The binder, a nanobody, covers a surface of large ribosomal subunit protein uL30 where the N-terminal tail leads into β-strands with helices alongside. This surface mixes exposed backbone, prolines and aliphatic side chains with both acidic and basic residues.

Target sequence: MTEDAVARPIRATWRKSAIGYSEDMKATVASLGFRKLNQTRDLPDTPAVRGMLKKVDFLVAVDGEPWQPPTRSRYKIPRTRSKKKHTRGR

Starting nanobody: QVQLQESGGGSVQAGGSLTLSCAASGYTSNILAMGWFRQAPGKENEGVAAIWIEFNAPTYADSVKGRFTISRDNAKDTVYLRMNSLKPEDTAIYYCASYLPGTRYWRNANYWGQGTQVTVSS

This is the structural model for those sequences.
């Protein structure tokens, strides 16, 4: 329990690669100061940092909060190229 | 070891201004944040302001927002607390503190200064 919201750290870990995600998501992970997967960082508890963490909550886990990565990537267009691959599969 | 030295405390009239300084020395390369706590007579320590070094990101208690400004000299391991529009309820001993990796909470900050008295008269 903390009474000092002024400097209460948020401990967060980068769990899932941003490869295949938007440039905005990649930039957000970088702005949080993460340099490699599985790196844990202590971050300021500010509205700006909280907003960044919410934006990438499927890539970055926050200690003490449940983390539910998506079951599959949402940023790649689904492989509907089976129509194209079907026409090329000859 | 990190050593913290506060300065700038004193007495002022309500509405006045003071600037506190905190100089860090020793092994300072792991400091993540530096900040100020205060303790008024008969009250618990409360966080006042902190600045996160990597992000250059200040945070403030609601009671001081718009009146106090925390800043850092990037060339030195020194933080400042500019206190404007001071009120009698700002009277307290102000402590500088540093936060290092491995602690979750500022109340458990690794290093503390000895405190500087700020007194605001009506």
């Amino acid at each position: 329990m903390t009474e000092d919201a002024v400097a209460r750290p948020i401990r967060a870990t980068w769990r899932k690669s941003a490869i295949g995600y938007s440039e905005d998501m990649k930039a957000t992970v970088a702005s949080l100061g993460f340099r490699k997967l599985n790196q844990t960082r202590d971050l300021p508890d500010t509205p700006a940092v909280r907003g960044m963490l919410k934006k990438v909550d499927f890539l970055v886990a926050v200690d003490g909060e449940p983390w539910q990565p998506p079951t599959r990537s949402r940023y790649k267009i689904p492989r509907t190229r089976s129509k194209k691959k079907h026409t090329r599969g000859r | 070891q990190v050593q913290l030295q506060e300065s700038g405390g004193g007495s002022v009239q309500a509405g006045g201004s003071l600037t506190l300084s905190c100089a860090a020395s020793g092994y300072t390369s792991n400091i993540l944040a530096m900040g100020w706590f205060r303790q008024a007579p008969g009250k618990e320590n409360e966080g006042v302001a902190a600045i996160w070094i990597e992000f250059n990101a200040p945070t403030y208690a609601d009671s001081v927002k718009g009146r106090f400004t925390i800043s850092r000299d990037n060339a030195k391991d020194t933080v400042y607390l500019r206190m404007n529009s001071l009120k009698p309820e700002d009277t307290a001993i102000y402590y500088c503190a540093s936060y290092l990796p491995g602690t979750r909470y500022w109340r458990n900050a690794n290093y503390w200064g000895q405190g500087t008295q700020v007194t605001v008269s009506s």

All structures and outcomes here come from computational prediction, and none from experiment. Residues are numbered sequentially along each chain, without an antibody numbering scheme. Mutations are always in the binder, and each variant is compared with the baseline, the best design so far.

In the starting design, the binder's CDR2 sets W52 and F55 against the target around L43 and P44. In CDR3, Y99 meets target P9 and D42, while W106 and R107 hold the tail.

The variant with W52G and Y99F has weaker predicted binding. In the baseline, W52 rests against target P9, D42, L43 and P44, and Y99 hydrogen-bonds to D42. Glycine removes the large ring and phenylalanine the hydroxyl, so either loss could matter. The variant cannot be placed reliably on the target.

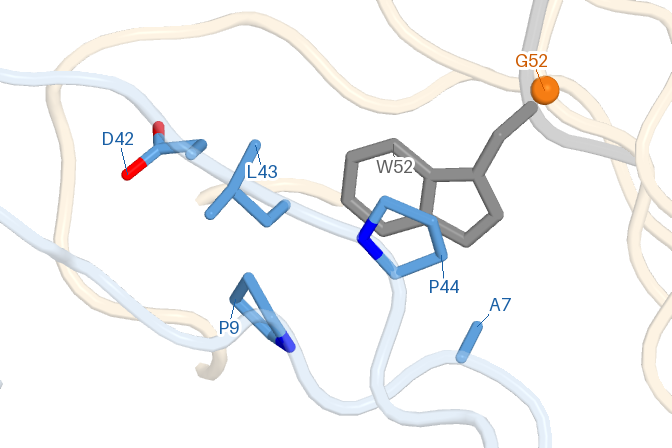
W52G overlaid on the baseline pose, with the old side chain in gray, the new residue in orange and target P9, D42, L43 and P44 in blue. Each close-up shows one of several predicted models, with close polar atoms joined by dashes; only those that persist from model to model count as bonds in the text.

R104F with Y105R is predicted to be harmless but brings no gain, so the baseline stays. R104 forms a salt bridge with target D63 but lies near the like-charged R11, whereas F104 sits against P9 and R11. The lost bridge and the new contacts may cancel out. Position 105 goes from grazing target R8 to having no stable partner.

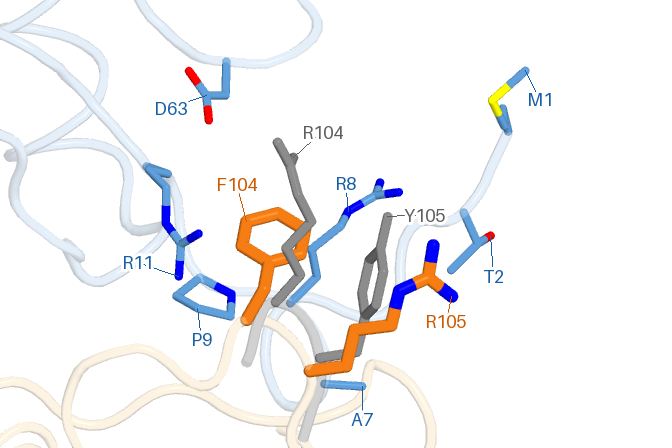
R104F and Y105R near target R8, P9, R11 and D63.

Together, F55L, G102H and T103V have a negative predicted effect. F55 covers the hydrophobic target residues L32, L43 and P44, while G102 and T103 only brush R11 and D42. Leucine may cover less of that patch, or histidine may strain the loop, but there is no dependable model of the complex to decide.

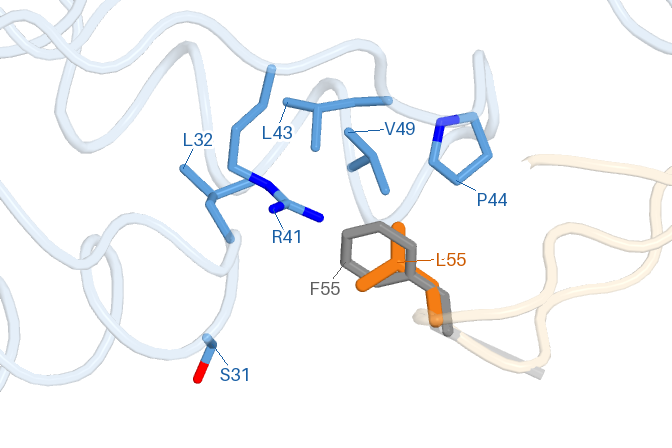
F55L overlaid on the baseline pose, beside target L32, L43 and P44.

L32N, R104S and N108E leave predicted binding about the same and are not kept. Binder residue 32 loosens its contact with target D42, S104 trades the charged neighbors of R104 for contact with P9, and position 108 still has no steady partner. Elsewhere, binder Y99 loses its close fit to P9 and D42 while A57 reaches P44, so gains and losses may balance.

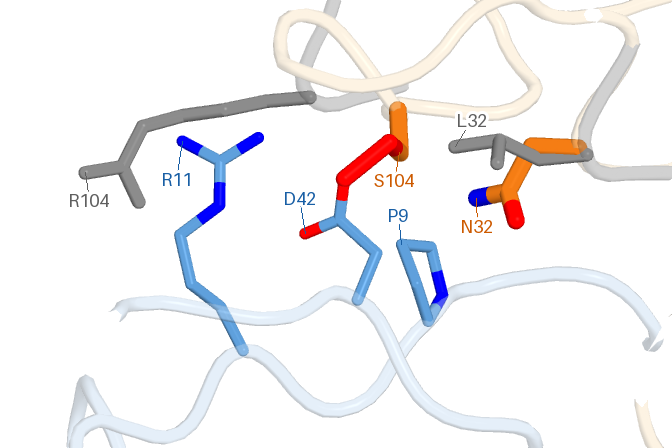
R104S and L32N near target P9, R11 and D42, with the old binder overlaid on the new pose.

Combining Y99Q, Y105Q and R107H is predicted to be harmful, and the binding mode becomes uncertain. The mutations remove the ring that lies on target P9 and D42, as well as the arginine that forms salt bridges with E3 and D4. Histidine, shorter and mostly neutral, is unlikely to replace those bridges. Y105 has little contact to lose.

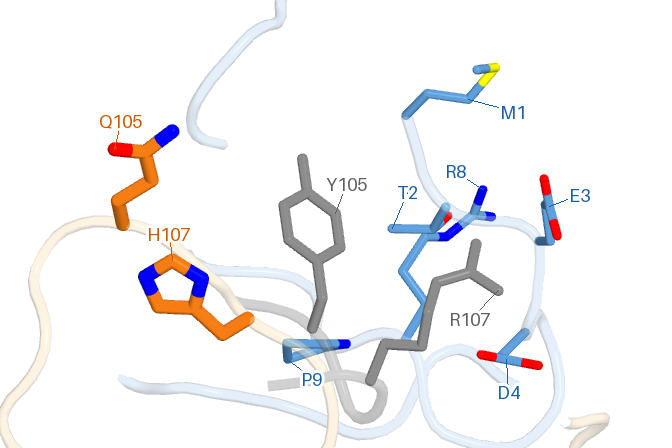
R107H and Y105Q overlaid on the baseline pose, near target E3, D4 and R8.

With W52F and N56G, predicted binding is weaker. Phenylalanine offers less surface than tryptophan to target P9, D42, L43 and P44. N56 has no lasting target contact, though glycine could make CDR2 more flexible. With no trustworthy pose for the variant, the cause remains open.

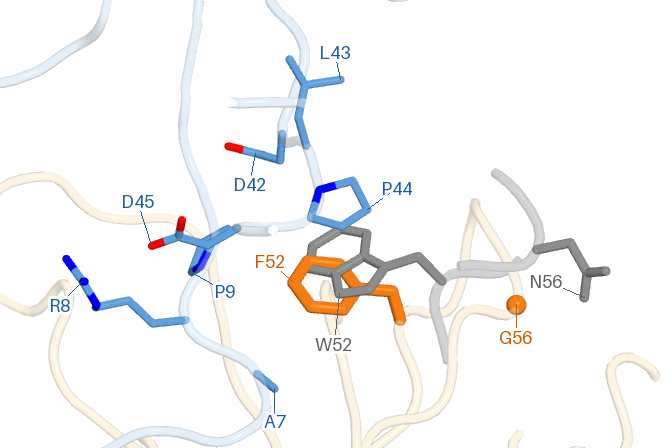
W52F and N56G beside target P9, D42, L43 and P44.

The predicted effect of T59K with R104N is neutral, and the baseline is unchanged. K59 stays against target V6, but its hydrogen bond goes to the backbone of D45 instead of V6. N104 makes no steady contact, again suggesting that the attraction of R104 to D63 is offset by repulsion from R11.

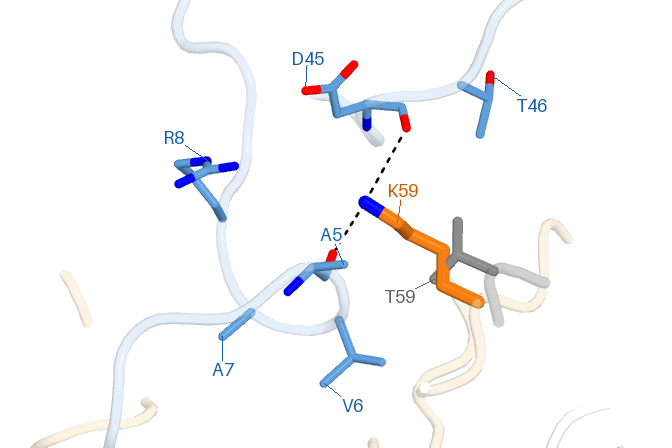
T59K near target V6, A7 and D45.

F55L, Y99F and Y105S together weaken predicted binding and leave the pose unresolved. The variant shrinks the side chain on target L32, L43 and P44, removes the hydroxyl near D42, and drops a ring that skims R8. F55L and Y99F have each appeared in another weaker variant, which casts suspicion on both without isolating either.

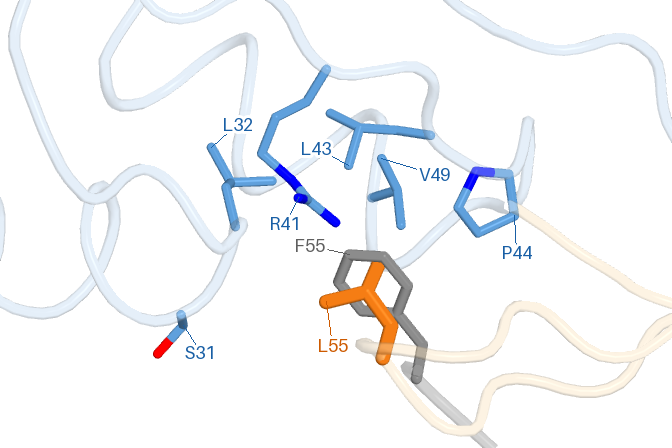
F55L beside target L32, L43, P44 and V49.

For W52F, Y99L and R107S, predicted binding is much stronger, and this variant becomes the baseline. F52 keeps target P9 and P44 but exchanges D42 and L43 for A7 and R8. L99 retains only P9, and S107 hydrogen-bonds to E3 in place of the salt bridges to E3 and D4. Elsewhere, binder L32 gains P9, A50 gains V6, and framework N45 pairs backbone to backbone with T2, while R104 loses D63.

The smaller side chains may let the target's tail settle closer along the nanobody. W52F is also part of an earlier, weaker variant, so the accompanying mutations appear to matter.

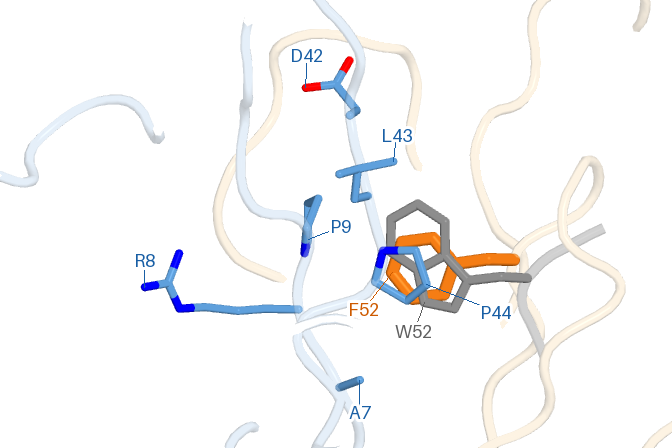
W52F among target A7, R8, P9 and P44.

F52K, G102P and T103S are predicted to be very harmful as a set, and no reliable complex emerges. Lysine brings a charge to where F52 meets the nonpolar target A7, P9 and P44. Proline restricts the backbone and lacks an amide hydrogen, which could break the backbone hydrogen bond from G102 to target D42. T103 only grazes P9.

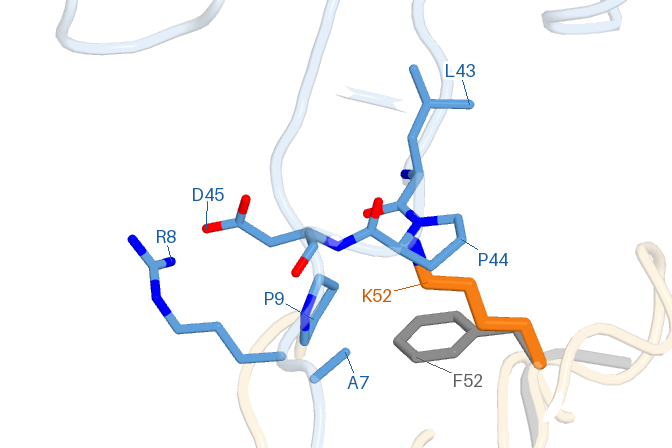
F52K overlaid on the baseline pose, near target A7, P9 and P44.

The variant carrying R104W, W106F and S107I has a strongly negative predicted effect. In the baseline, W106 lies along target V6 and R8 and hydrogen-bonds to the A7 backbone, S107 bonds to E3, and R104 sits near R8. Phenylalanine lacks the indole NH and isoleucine the hydroxyl, so lost hydrogen bonds are plausible, as is crowding by W104. The new pose is too uncertain to tell.

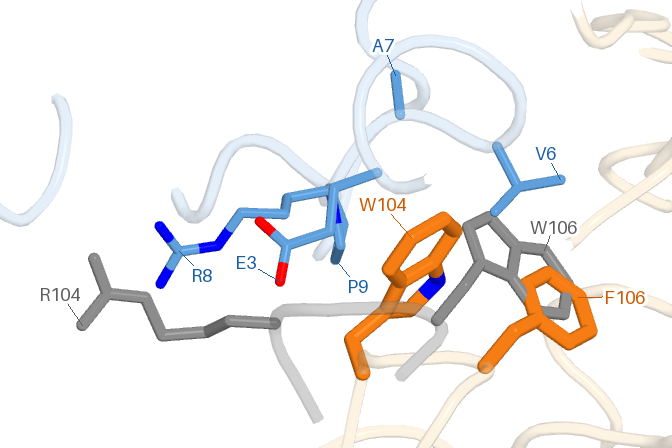
R104W and W106F beside target V6, A7 and R8.

R104F with N110D is predicted to be helpful, and both mutations enter the baseline. An arginine close to the like-charged target R8 gives way to a phenylalanine that lies against P9 and R11 and makes a backbone hydrogen bond to R8. Position 110 has no stable contact before or after. The contacts therefore point to F104, although it is not tested alone and gives no gain when paired with Y105R in the starting design.

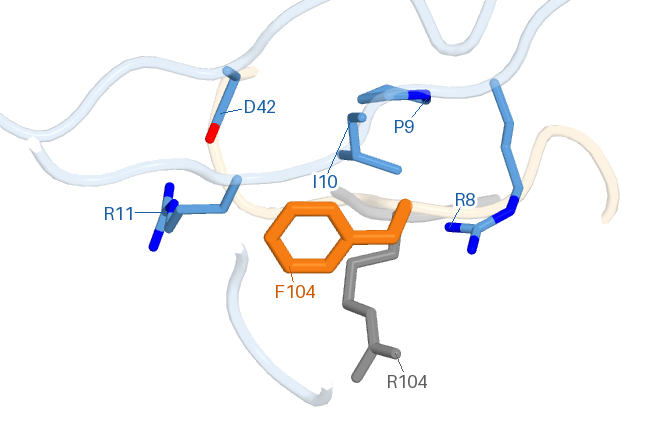
R104F next to target R8, P9 and R11.

N56G, Y105R and S107I give stronger predicted binding and are all carried forward. Where Y105 leans on target R8, R105 forms a salt bridge with E3, despite the nearby charge of R8. I107 gives up the serine's side-chain hydrogen bond to E3, keeps the backbone one, and nestles against M1 and E3. Position 56 still has no steady contact.

Binder F37 also gains target M1, F55 gains V49 and A57 gains P44, while F52 loses R8 and G102 its bond to D42. A better hold on the tip of the tail may explain the gain. Each of these mutations has appeared in a rejected variant, so a group's outcome is a poor verdict on its members.

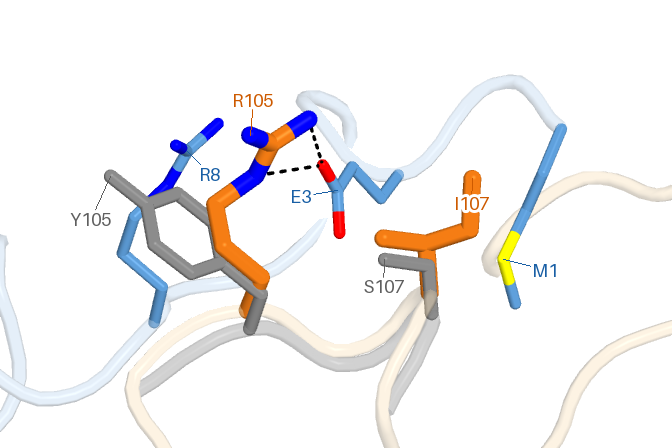
Y105R and S107I with target M1, E3 and R8.

The predicted effect of A57Y with I107R is negative. R107 preserves the contacts with target M1 and E3 and even adds a salt bridge to E3. However, Y57 meets T46 whereas A57 meets P44, and binder F55 loses target L32. The bulky tyrosine may push CDR2 away from its hydrophobic patch.

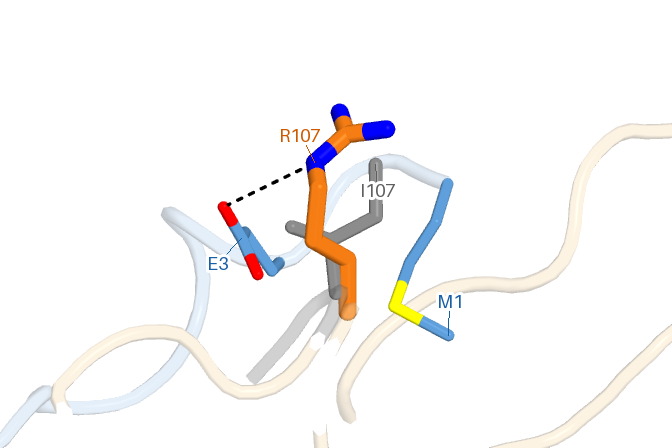
I107R beside target M1 and E3.

L32F and F55L make predicted binding much weaker. Binder F32 touches target P9 and D42 just as the leucine does. L55 keeps L43 and P44 but falls short of target L32 and V49, and binder A57 loses P44. This suggests that the patch needs the reach of the phenyl ring, though a cost from L32F cannot be excluded.

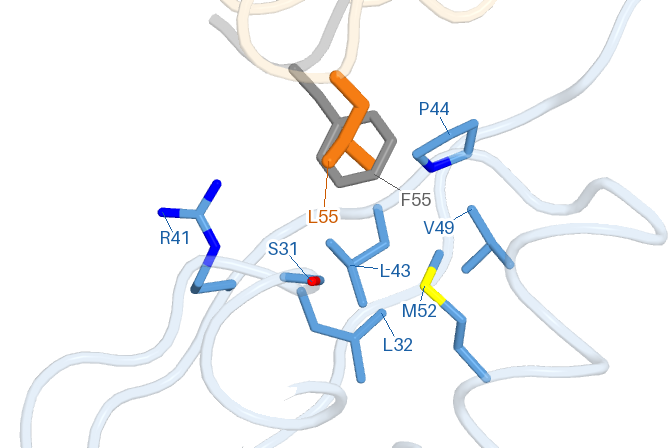
F55L near target L32, L43, P44 and V49.

F52N, F55Y and F104R are together predicted to be very harmful, with no well-defined pose. Each mutation makes a phenylalanine site more polar: an amide facing target A7, P9, L43 and P44, a hydroxyl near target L32 and V49, and a positive charge beside R11. Any of these could be costly to bury.

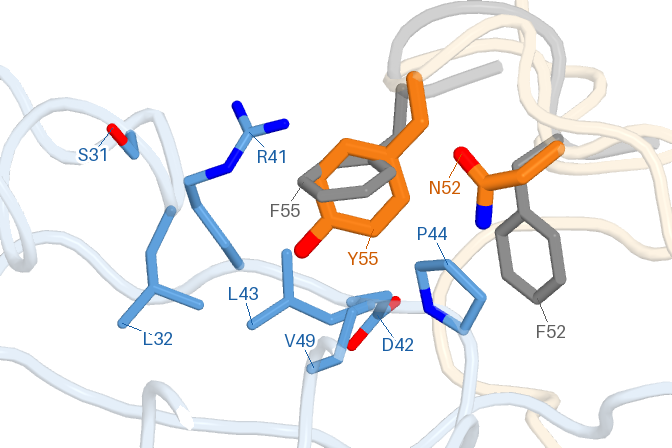
F55Y and F52N overlaid on the baseline pose, beside target L32, L43, P44 and V49.

With F104Y, R105N and I107L, predicted binding is much weaker. Y104 hydrogen-bonds to target R11 but leaves P9. N105 loses the salt bridge to E3 and only brushes P9, while L107 keeps M1 but lets go of E3. Binder F37 and W112 also lose M1, and A57 loses P44, consistent with a looser hold on the tail and beyond.

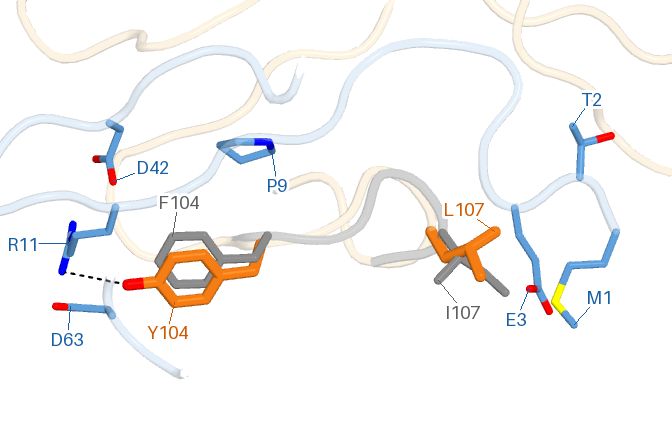
F104Y and I107L with target M1, E3, P9 and R11.

A50F, A57F and R105Y have a strongly negative predicted effect. The alanines fit against target V6 and P44, where rings may have too little room, and tyrosine cannot form the salt bridge that R105 makes with E3. These explanations rest on the baseline's contacts, since the variant cannot be positioned with confidence.

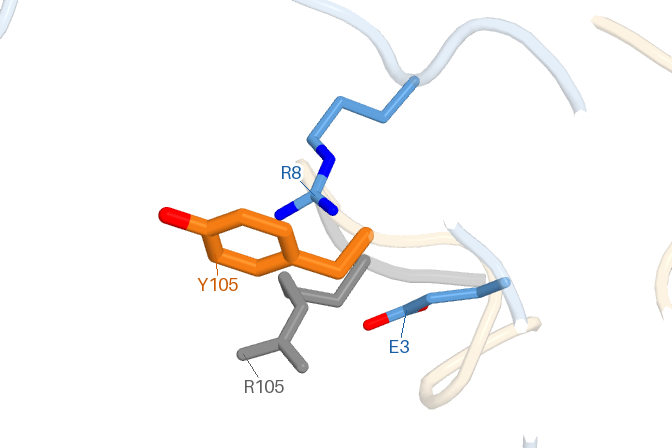
R105Y overlaid on the baseline pose, near target E3 and R8.

The best design overall carries W52F, N56G, Y99L, R104F, Y105R, R107I and N110D relative to the start. Its predicted binding is much stronger than that of the starting design, and its interface is modelled with confidence.

Final nanobody: QVQLQESGGGSVQAGGSLTLSCAASGYTSNILAMGWFRQAPGKENEGVAAIFIEFGAPTYADSVKGRFTISRDNAKDTVYLRMNSLKPEDTAIYYCASLLPGTFRWINADYWGQGTQVTVSS

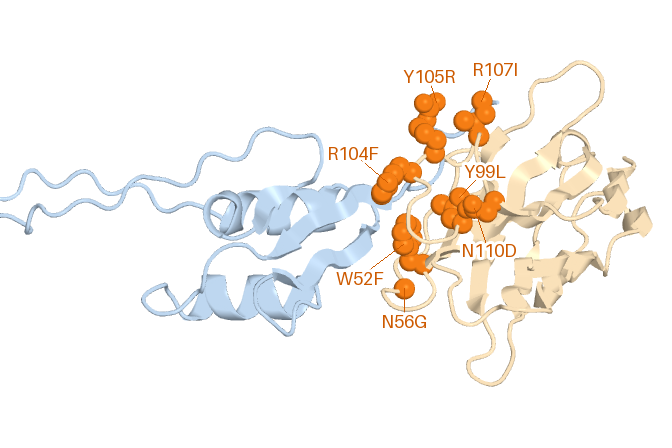
The final complex, with the target in pale blue, the binder in pale orange and the side chains that differ from the start as orange spheres.

On the folded part of this target, the predictions favor closely fitting nonpolar side chains. Binder F52 covers target A7, P9, L43 and P44, F55 reaches across L43 and P44 to L32 and V49, and binder L32, L99 and F104 gather around P9. Along the tail, they favor W106 on V6, A7 and R8, a positive R105 beside E3, and I107 joining framework F37, N45 and W112 around M1. Hydrogen bonds to the backbone of target T2 and A7 complete that hold.

The predictions argue against leucine or tyrosine at binder position 55, glycine or polar residues at 52, large rings in place of A50 and A57, and arginine at 104 near the target's own arginines. All of these preferences are inferred from mutations made in groups, so they apply best in the combination found in the final design.